The target was a universal stress protein with this sequence: MLKRILIAVDGSDHAHKALEQAVVLAESLKQPASLIIVHVNPSISLNEPALGVDLEARIAEEGQHIIQPVNELLAARSVHYETLLIAGDPVNEICRVAKDRSCDLIVMGTAGKSMLAEIVVGSVSHGVLKHAGCPVITVK

The starting design was an 88-residue minibinder: SPPRVIGAETEEDEDGNITTERYLVQVDDEKHVVIVLIFRNGPDHVNLAVIGYDENGNVSQMEARVPREQLAEFAEAMFNAQVRKLRQ

The predicted pose of the binder on its target:
């Protein structure tokens, strides 16, 4: 029974499609499910913050560009959701949040936005599929 | 009118075990098509894909690897999600 659904977003068109499908899936369930929308910022590494950069401010600034479309999409929907903005390795953080929040399902796009899109084949979705402790739906 | 299965194909291994299933389903008076694909490639999990085609030929695809005991639940949920999206 699906009660808690994690959706990974990165600002790409594929991530937005995955979010739309996750909402439609949640609305199709007989019992209400809650959504956790997670963005992991891989560009803000611990090595860069050592140069005096305010890590929290950088996470928040980048996160707002990613989360604003999420809020706009969900404003007209009757789903309970929360958003999480995290810095770190996307595969590790997505899987950790899913475990810590007892998620029954992870939903994500298959060709998410990448800093090295075509070169980073085997993307975040592949790593999450390999390491997640719950089922993963990928959307294309 | 209710969804109608208009095509079904299976593949088997050398021992006669079903390894792949494909179902072609018409919905909404033939306006839309949903394809359900089930790949039984392991003892504990199956791979499931549910693909929707709208009137304009746009494609929406959901894929999951699910425990065998959850196949019916996920197939139903993903099929219903695709049908609902096609009707939007």
């Amino acid at each position: 029974m699906l009660k808690r659904i994690l959706i990974a977003v990165d600002g790409s068109d594929h991530a937005h499609k995955a979010l739309e499908q996750a909402v439609v899936l949640a609305e199709s369930l007989k019992q209400p499910a809650s959504l956790i929308i997670v963005h992991v910022n891989p560009s803000i590494s611990l090595n860069e913050p050592a140069l005096g950069v305010d890590l929290e401010a950088r996470i928040a600034e980048e996160g707002q560009h990613i989360i604003q479309p999420v809020n706009e999409l969900l404003a007209a929907r009757s789903v309970h959701y929360e958003t999480l903005l995290i810095a770190g390795d996307p595969v590790n953080e997505i899987c950790r949040v899913a475990k810590d929040r007892s998620c029954d399902l992870i939903v994500m796009g298959t060709a998410g936005k990448s800093m090295l899109a075509e070169i980073v084949v085997g993307s975040v979705s592949h790593g999450v599929l390999k390491h997640a402790g719950c089922p993963v739906i990928t959307v294309k | 009118s209710p969804p109608r299965v208009i095509g079904a194909e299976t593949e088997e291994d050398e021992d006669g075990n079903i390894t792949t299933e494909r179902y072609l389903v018409q919905v909404d008076d033939e306006k839309h098509v949903v394809i359900v694909l089930i790949f039984r490639n392991g003892p504990d999990h199956v791979n499931l894909a549910v693909i929707g085609y709208d009137e304009n030929g746009n494609v929406s695809q959901m894929e999951a690897r699910v425990p065998r005991e959850q196949l019916a639940e996920f197939a139903e949920a993903m099929f219903n999600a695709q049908v609902r999206k096609l009707r939007q």

All structures, and the effect of every mutation, were inferred from computed predictions rather than measured.

## Mutant 1: A64H

The binder mutation A64H sharply lowered predicted affinity relative to the template, meaning the best design so far, here the starting one. A64, on the binder's fifth strand, had packed against target I137, whereas the histidine mutant could not be placed on the target with confidence. A bulky, polar ring probably did not fit where a methyl group had met a hydrophobic surface. Alanine stayed.

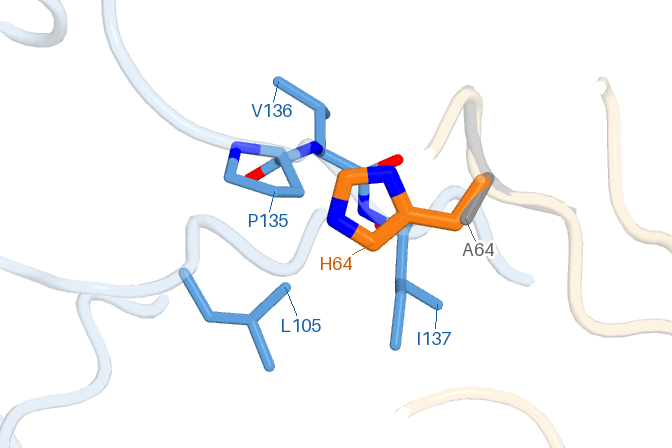
A64H is laid onto the earlier design's pose beside target L105, P135, V136 and I137, with the old side chain gray, the new one orange and target residues blue. In every panel, a dashed line is a polar contact in that particular model; some don't hold up in repeat predictions, and the text doesn't count them.

## Mutant 2: A81L

With A81L, predicted affinity fell steeply, and the mutation was dropped. A81, on the binder's helix, had rested against V24 and L25 in a target helix, and no reliable complex emerged with leucine. Although leucine is chemically suited to such hydrophobic neighbours, the helices may have been too close together to admit it.

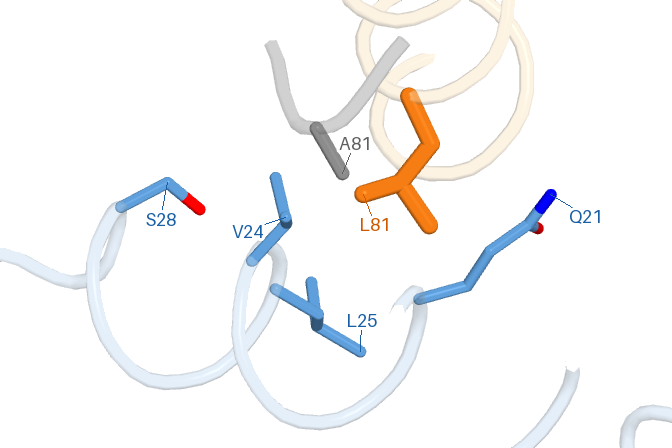
A81L is shown with target Q21, V24, L25 and S28.

## Mutant 3: N80D

Predicted affinity fell with N80D, so the template kept asparagine. This binder helix residue had only grazed target S28, yet the aspartate mutant had no dependable bound position. The two side chains are similar in size, which points to the added negative charge, but so slight a contact did not explain the loss.

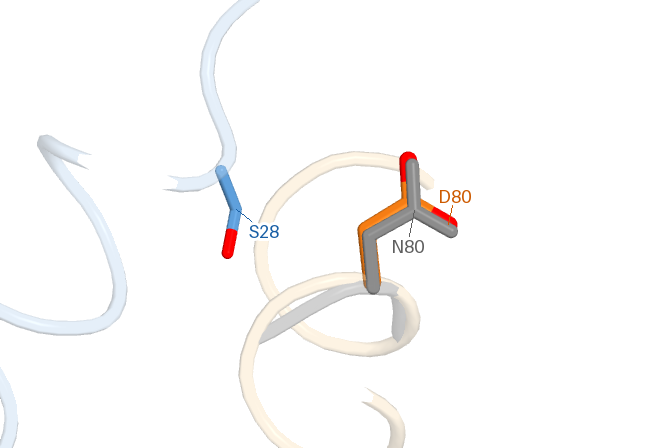
N80D is shown beside target S28.

## Mutant 4: R84K

R84K left predicted affinity about level and was not adopted. On the binder's helix, R84 had packed against target V24 and E27. Lysine kept the V24 contact and formed a salt bridge, a pairing of opposite charges, with E27. Elsewhere, binder R40 gained a salt bridge to target E118 and binder E73 a hydrogen bond to the backbone of target L2, while binder M62 lost its packing on target Q21. One long, positive side chain apparently served as well as the other.

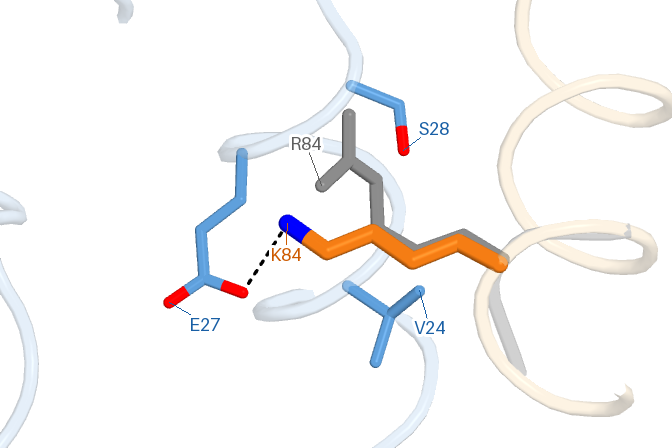
R84K is shown with target V24, E27 and S28.

## Mutant 5: A81S

A81S raised predicted affinity, and this mutant became the template. Where alanine had packed on target V24 and L25, serine kept the L25 contact and hydrogen-bonded to target Q21 and the L25 backbone. Binder K85 also replaced binder Q82 as a hydrogen-bond partner of Q21. Serine adds only a hydroxyl to alanine, so it plausibly reached polar partners without crowding the helices.

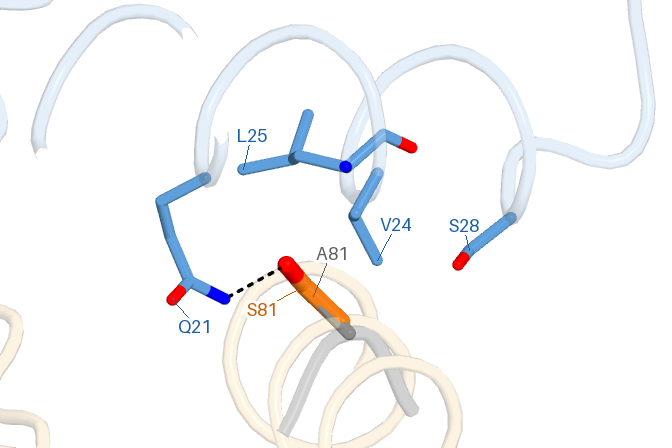
A81S is shown among target Q21, V24, L25 and S28.

## Mutant 6: S81Y

S81Y caused a large fall in predicted affinity, and serine was retained. Serine had engaged target Q21 and L25, but tyrosine yielded no trustworthy arrangement of the two proteins. Tyrosine also has a hydroxyl, though at the far end of an aromatic ring that was probably too large for this site.

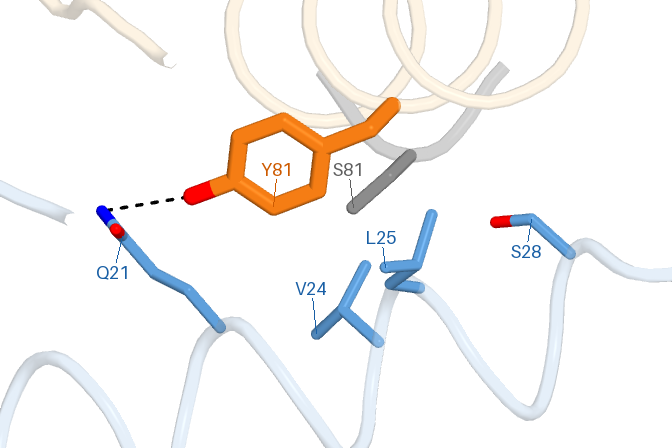
S81Y is shown against target Q21, V24, L25 and S28.

## Mutant 7: M78L

Predicted affinity dropped sharply with M78L, which was discarded. At this position on the binder's helix, both methionine and leucine packed on target I137, so the contacts did not account for the drop. Perhaps the flexible, unbranched methionine fitted in a way that branched leucine could not. Hydrophobic residues of similar size are not always interchangeable.

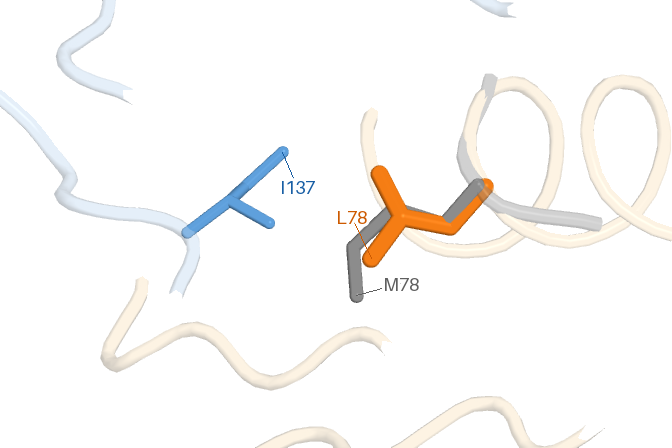
M78L is shown next to target I137.

## Mutant 8: R84L

R84L made little difference to predicted affinity, and arginine stayed. In the current template, binder R84 packed on target V24, E27 and S28 and formed a salt bridge with E27. Leucine preserved the packing without that bridge, and another between binder E76 and target K30 also disappeared. Together with the lysine mutant, this suggested that covering the target helix mattered more here than charge.

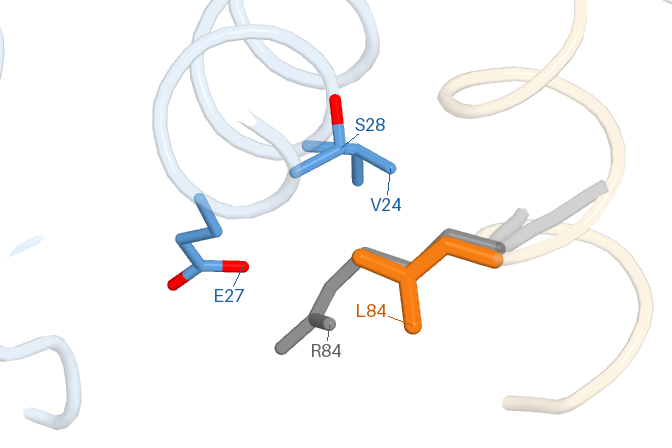
R84L is shown alongside target V24, E27 and S28.

## Mutant 9: A8S

Predicted affinity rose with A8S, which joined A81S in the template. Position 8 lay on the binder's first strand, and neither alanine nor serine touched the target consistently. The contacts therefore offered no explanation, although an indirect effect through the binder's own fold was possible.

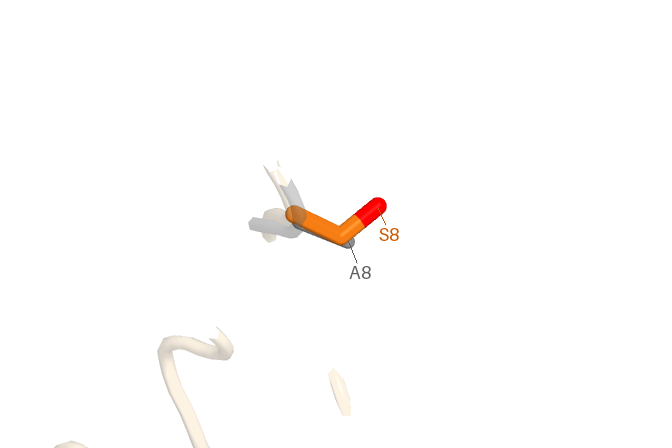
A8S is shown with no target residue near enough to draw.

## Mutant 10: S81Q

S81Q sent predicted affinity far below the template's and was rejected. In place of serine's contacts with target Q21 and L25, glutamine gave no convincing bound structure. Glutamine can form hydrogen bonds, so polarity alone was evidently not enough. As with leucine and tyrosine, size was the likeliest problem.

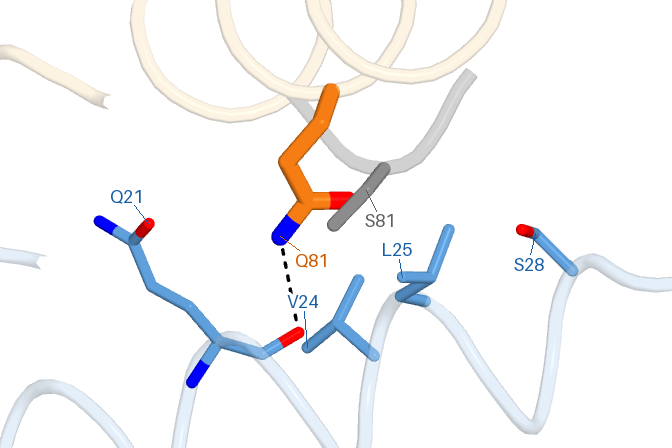
S81Q is shown with target Q21, V24, L25 and S28.

## Mutant 11: S81A

The reversion S81A lowered predicted affinity, so serine remained. Alanine again packed on target V24 and L25 but could not make serine's hydrogen bonds to target Q21 and the L25 backbone. Binder Q82 regained its bond to Q21, apparently without making up the difference. The preference for serine over alanine thus held with A8S present too.

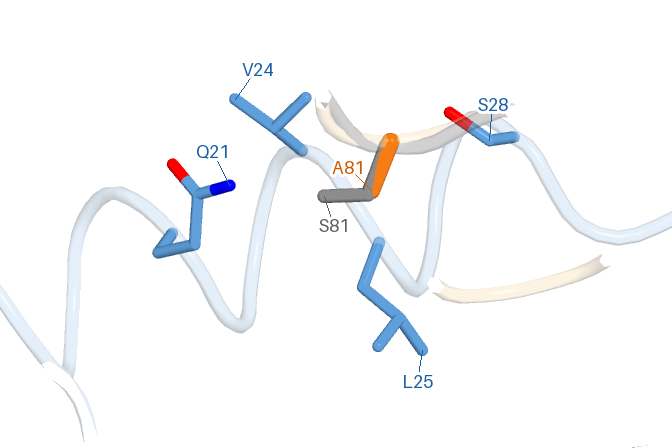
S81A is shown beside target Q21, V24, L25 and S28.

## Mutant 12: E12T

With E12T, predicted affinity declined, and the template was unchanged. Neither residue at this position on the binder's first strand made lasting contact with the target. The mutation removed a negative charge, and binder I38 gained packing on target L116, but neither observation clearly explained the decline.

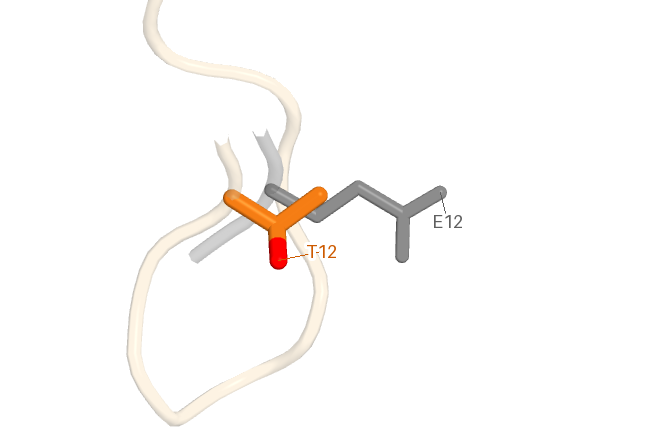
E12T is shown without target residues, as none lay close enough.

## Mutant 13: E73W

E73W reduced predicted affinity and was not carried forward. E73, on the binder's helix, had packed on target M1 and hydrogen-bonded to the backbone of target M1 and L2. Tryptophan packed on target M1, L2 and L29 but made neither bond. Broader hydrophobic contact seemed a poor exchange for a carboxylate able to accept hydrogen bonds at the target's N-terminus.

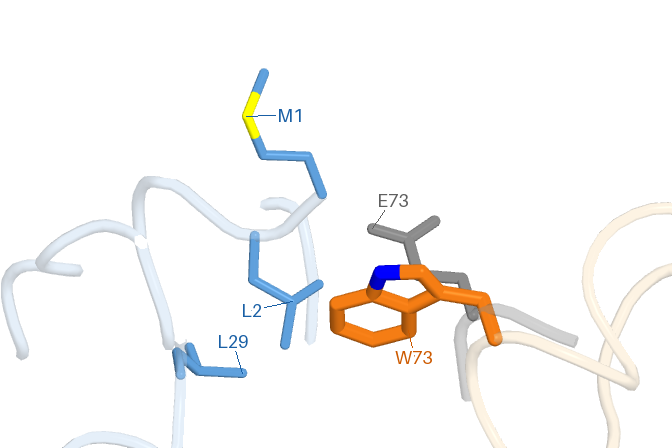
E73W is shown with target M1, L2 and L29.

## Mutant 14: Q82S

Predicted affinity held roughly steady with Q82S, and the template kept glutamine. Both residues, on the binder's helix, only brushed target Q21. Binder K85 gained packing on target V24, while binder S60 lost its hydrogen bond to Q21. With serine at position 81, the side chain at 82 appeared to contribute little.

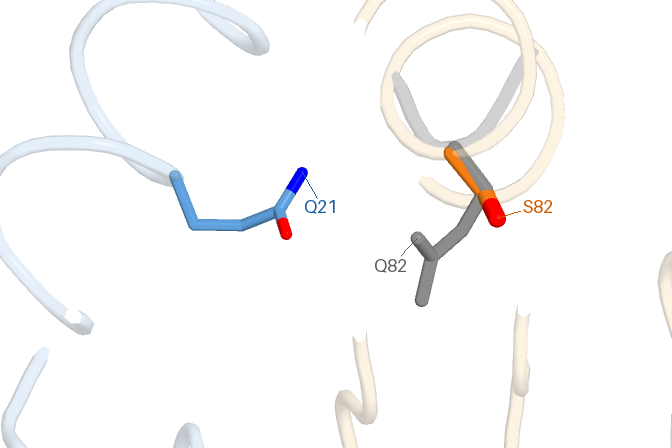
Q82S is shown near target Q21.

## Mutant 15: K85I

K85I produced no clear change in predicted affinity and was not kept. K85, on the binder's helix, had hydrogen-bonded to target Q21, whereas isoleucine packed on target Q21 and V24.

The binder's neighbouring residues also adjusted. S81 lost its hydrogen bonds and packed on target V24, Q82 bonded to target Q21, and R84 traded packing on target S28 for a bond to the backbone of target E27. These changes may have offset one another, which cautions against treating the S81 hydrogen bonds as indispensable.

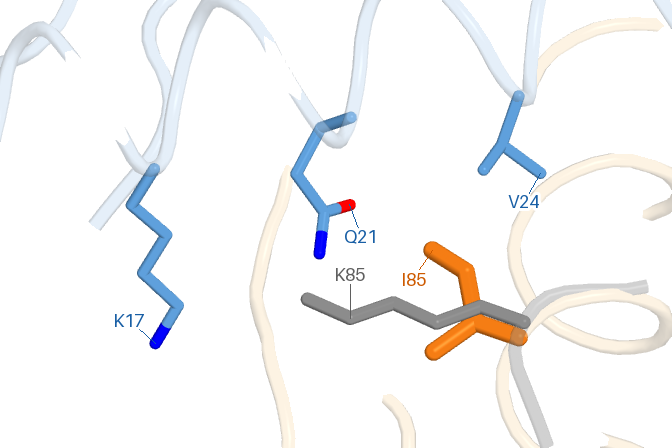
K85I is shown with target K17, Q21 and V24.

## Mutant 16: Q61V

A fall in predicted affinity followed Q61V, so glutamine stayed. Q61, on the binder's fifth strand, shared a backbone-to-backbone hydrogen bond with target K140, and valine preserved it. That bond therefore did not explain the result. A long, polar side chain may simply have been a better neighbour for the target's lysine than a short, hydrophobic one.

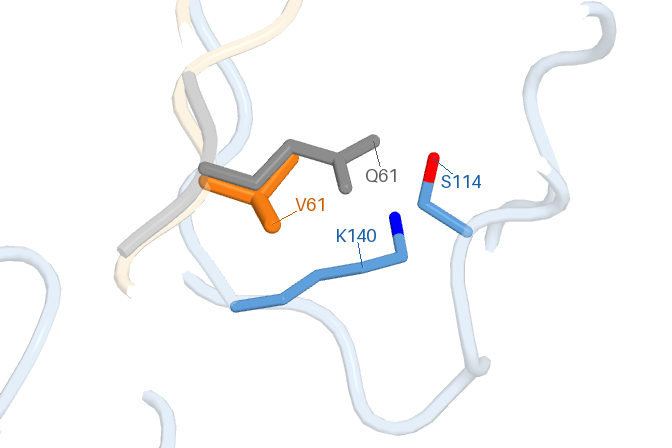
Q61V is shown beside target S114 and K140.

## Mutant 17: L37K

L37K increased predicted affinity and entered the template. Position 37, on the binder's third strand, had no persistent target contact as either leucine or lysine. Replacing a hydrophobic side chain with a positive one might have influenced the binder's fold or its electrostatics, but the contacts left the cause open.

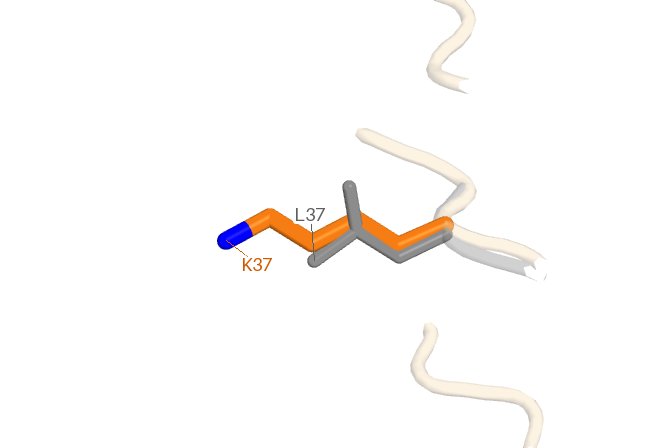
L37K is shown with no target residue within drawing distance.

## What the predictions favored

The best design combined A8S, L37K and A81S, and its predicted affinity was far above that of the start: SPPRVIGSETEEDEDGNITTERYLVQVDDEKHVVIVKIFRNGPDHVNLAVIGYDENGNVSQMEARVPREQLAEFAEAMFNSQVRKLRQ

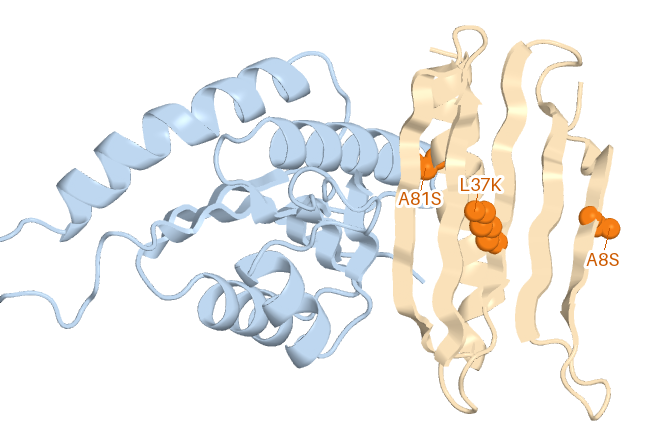
The whole final complex is shown with the target pale blue, the binder pale orange and the side chains that differ from the start as orange spheres.

In this confidently modelled complex, a binder strand and helix carried the interface. Along the strand, Q61 and E63 paired through their backbones with target K140 and T138, and E63 also formed a salt bridge with K140. Binder S60 and M62 met target Q21. Target I137 was the hydrophobic centre, contacted by binder M62 and A64 from the strand and F74 and M78 from the helix. The predictions favored small alanine over histidine at binder position 64, flexible methionine over leucine at 78, and polar glutamine over valine at 61.

On the binder's helix, the predictions favored a very small residue at 81, ideally serine, facing target Q21 and L25. They also preferred hydrogen-bonding glutamate to tryptophan at 73, and neutral asparagine to aspartate at 80. Binder positions 82, 84 and 85 tolerated the mutations tried, including hydrophobic ones at 84 and 85. Without steady target contacts, binder S8, E12 and K37 were preferred for reasons that remained unclear. Above all, the predictions argued against adding bulk at 64 or 81 and against replacing M78 with leucine.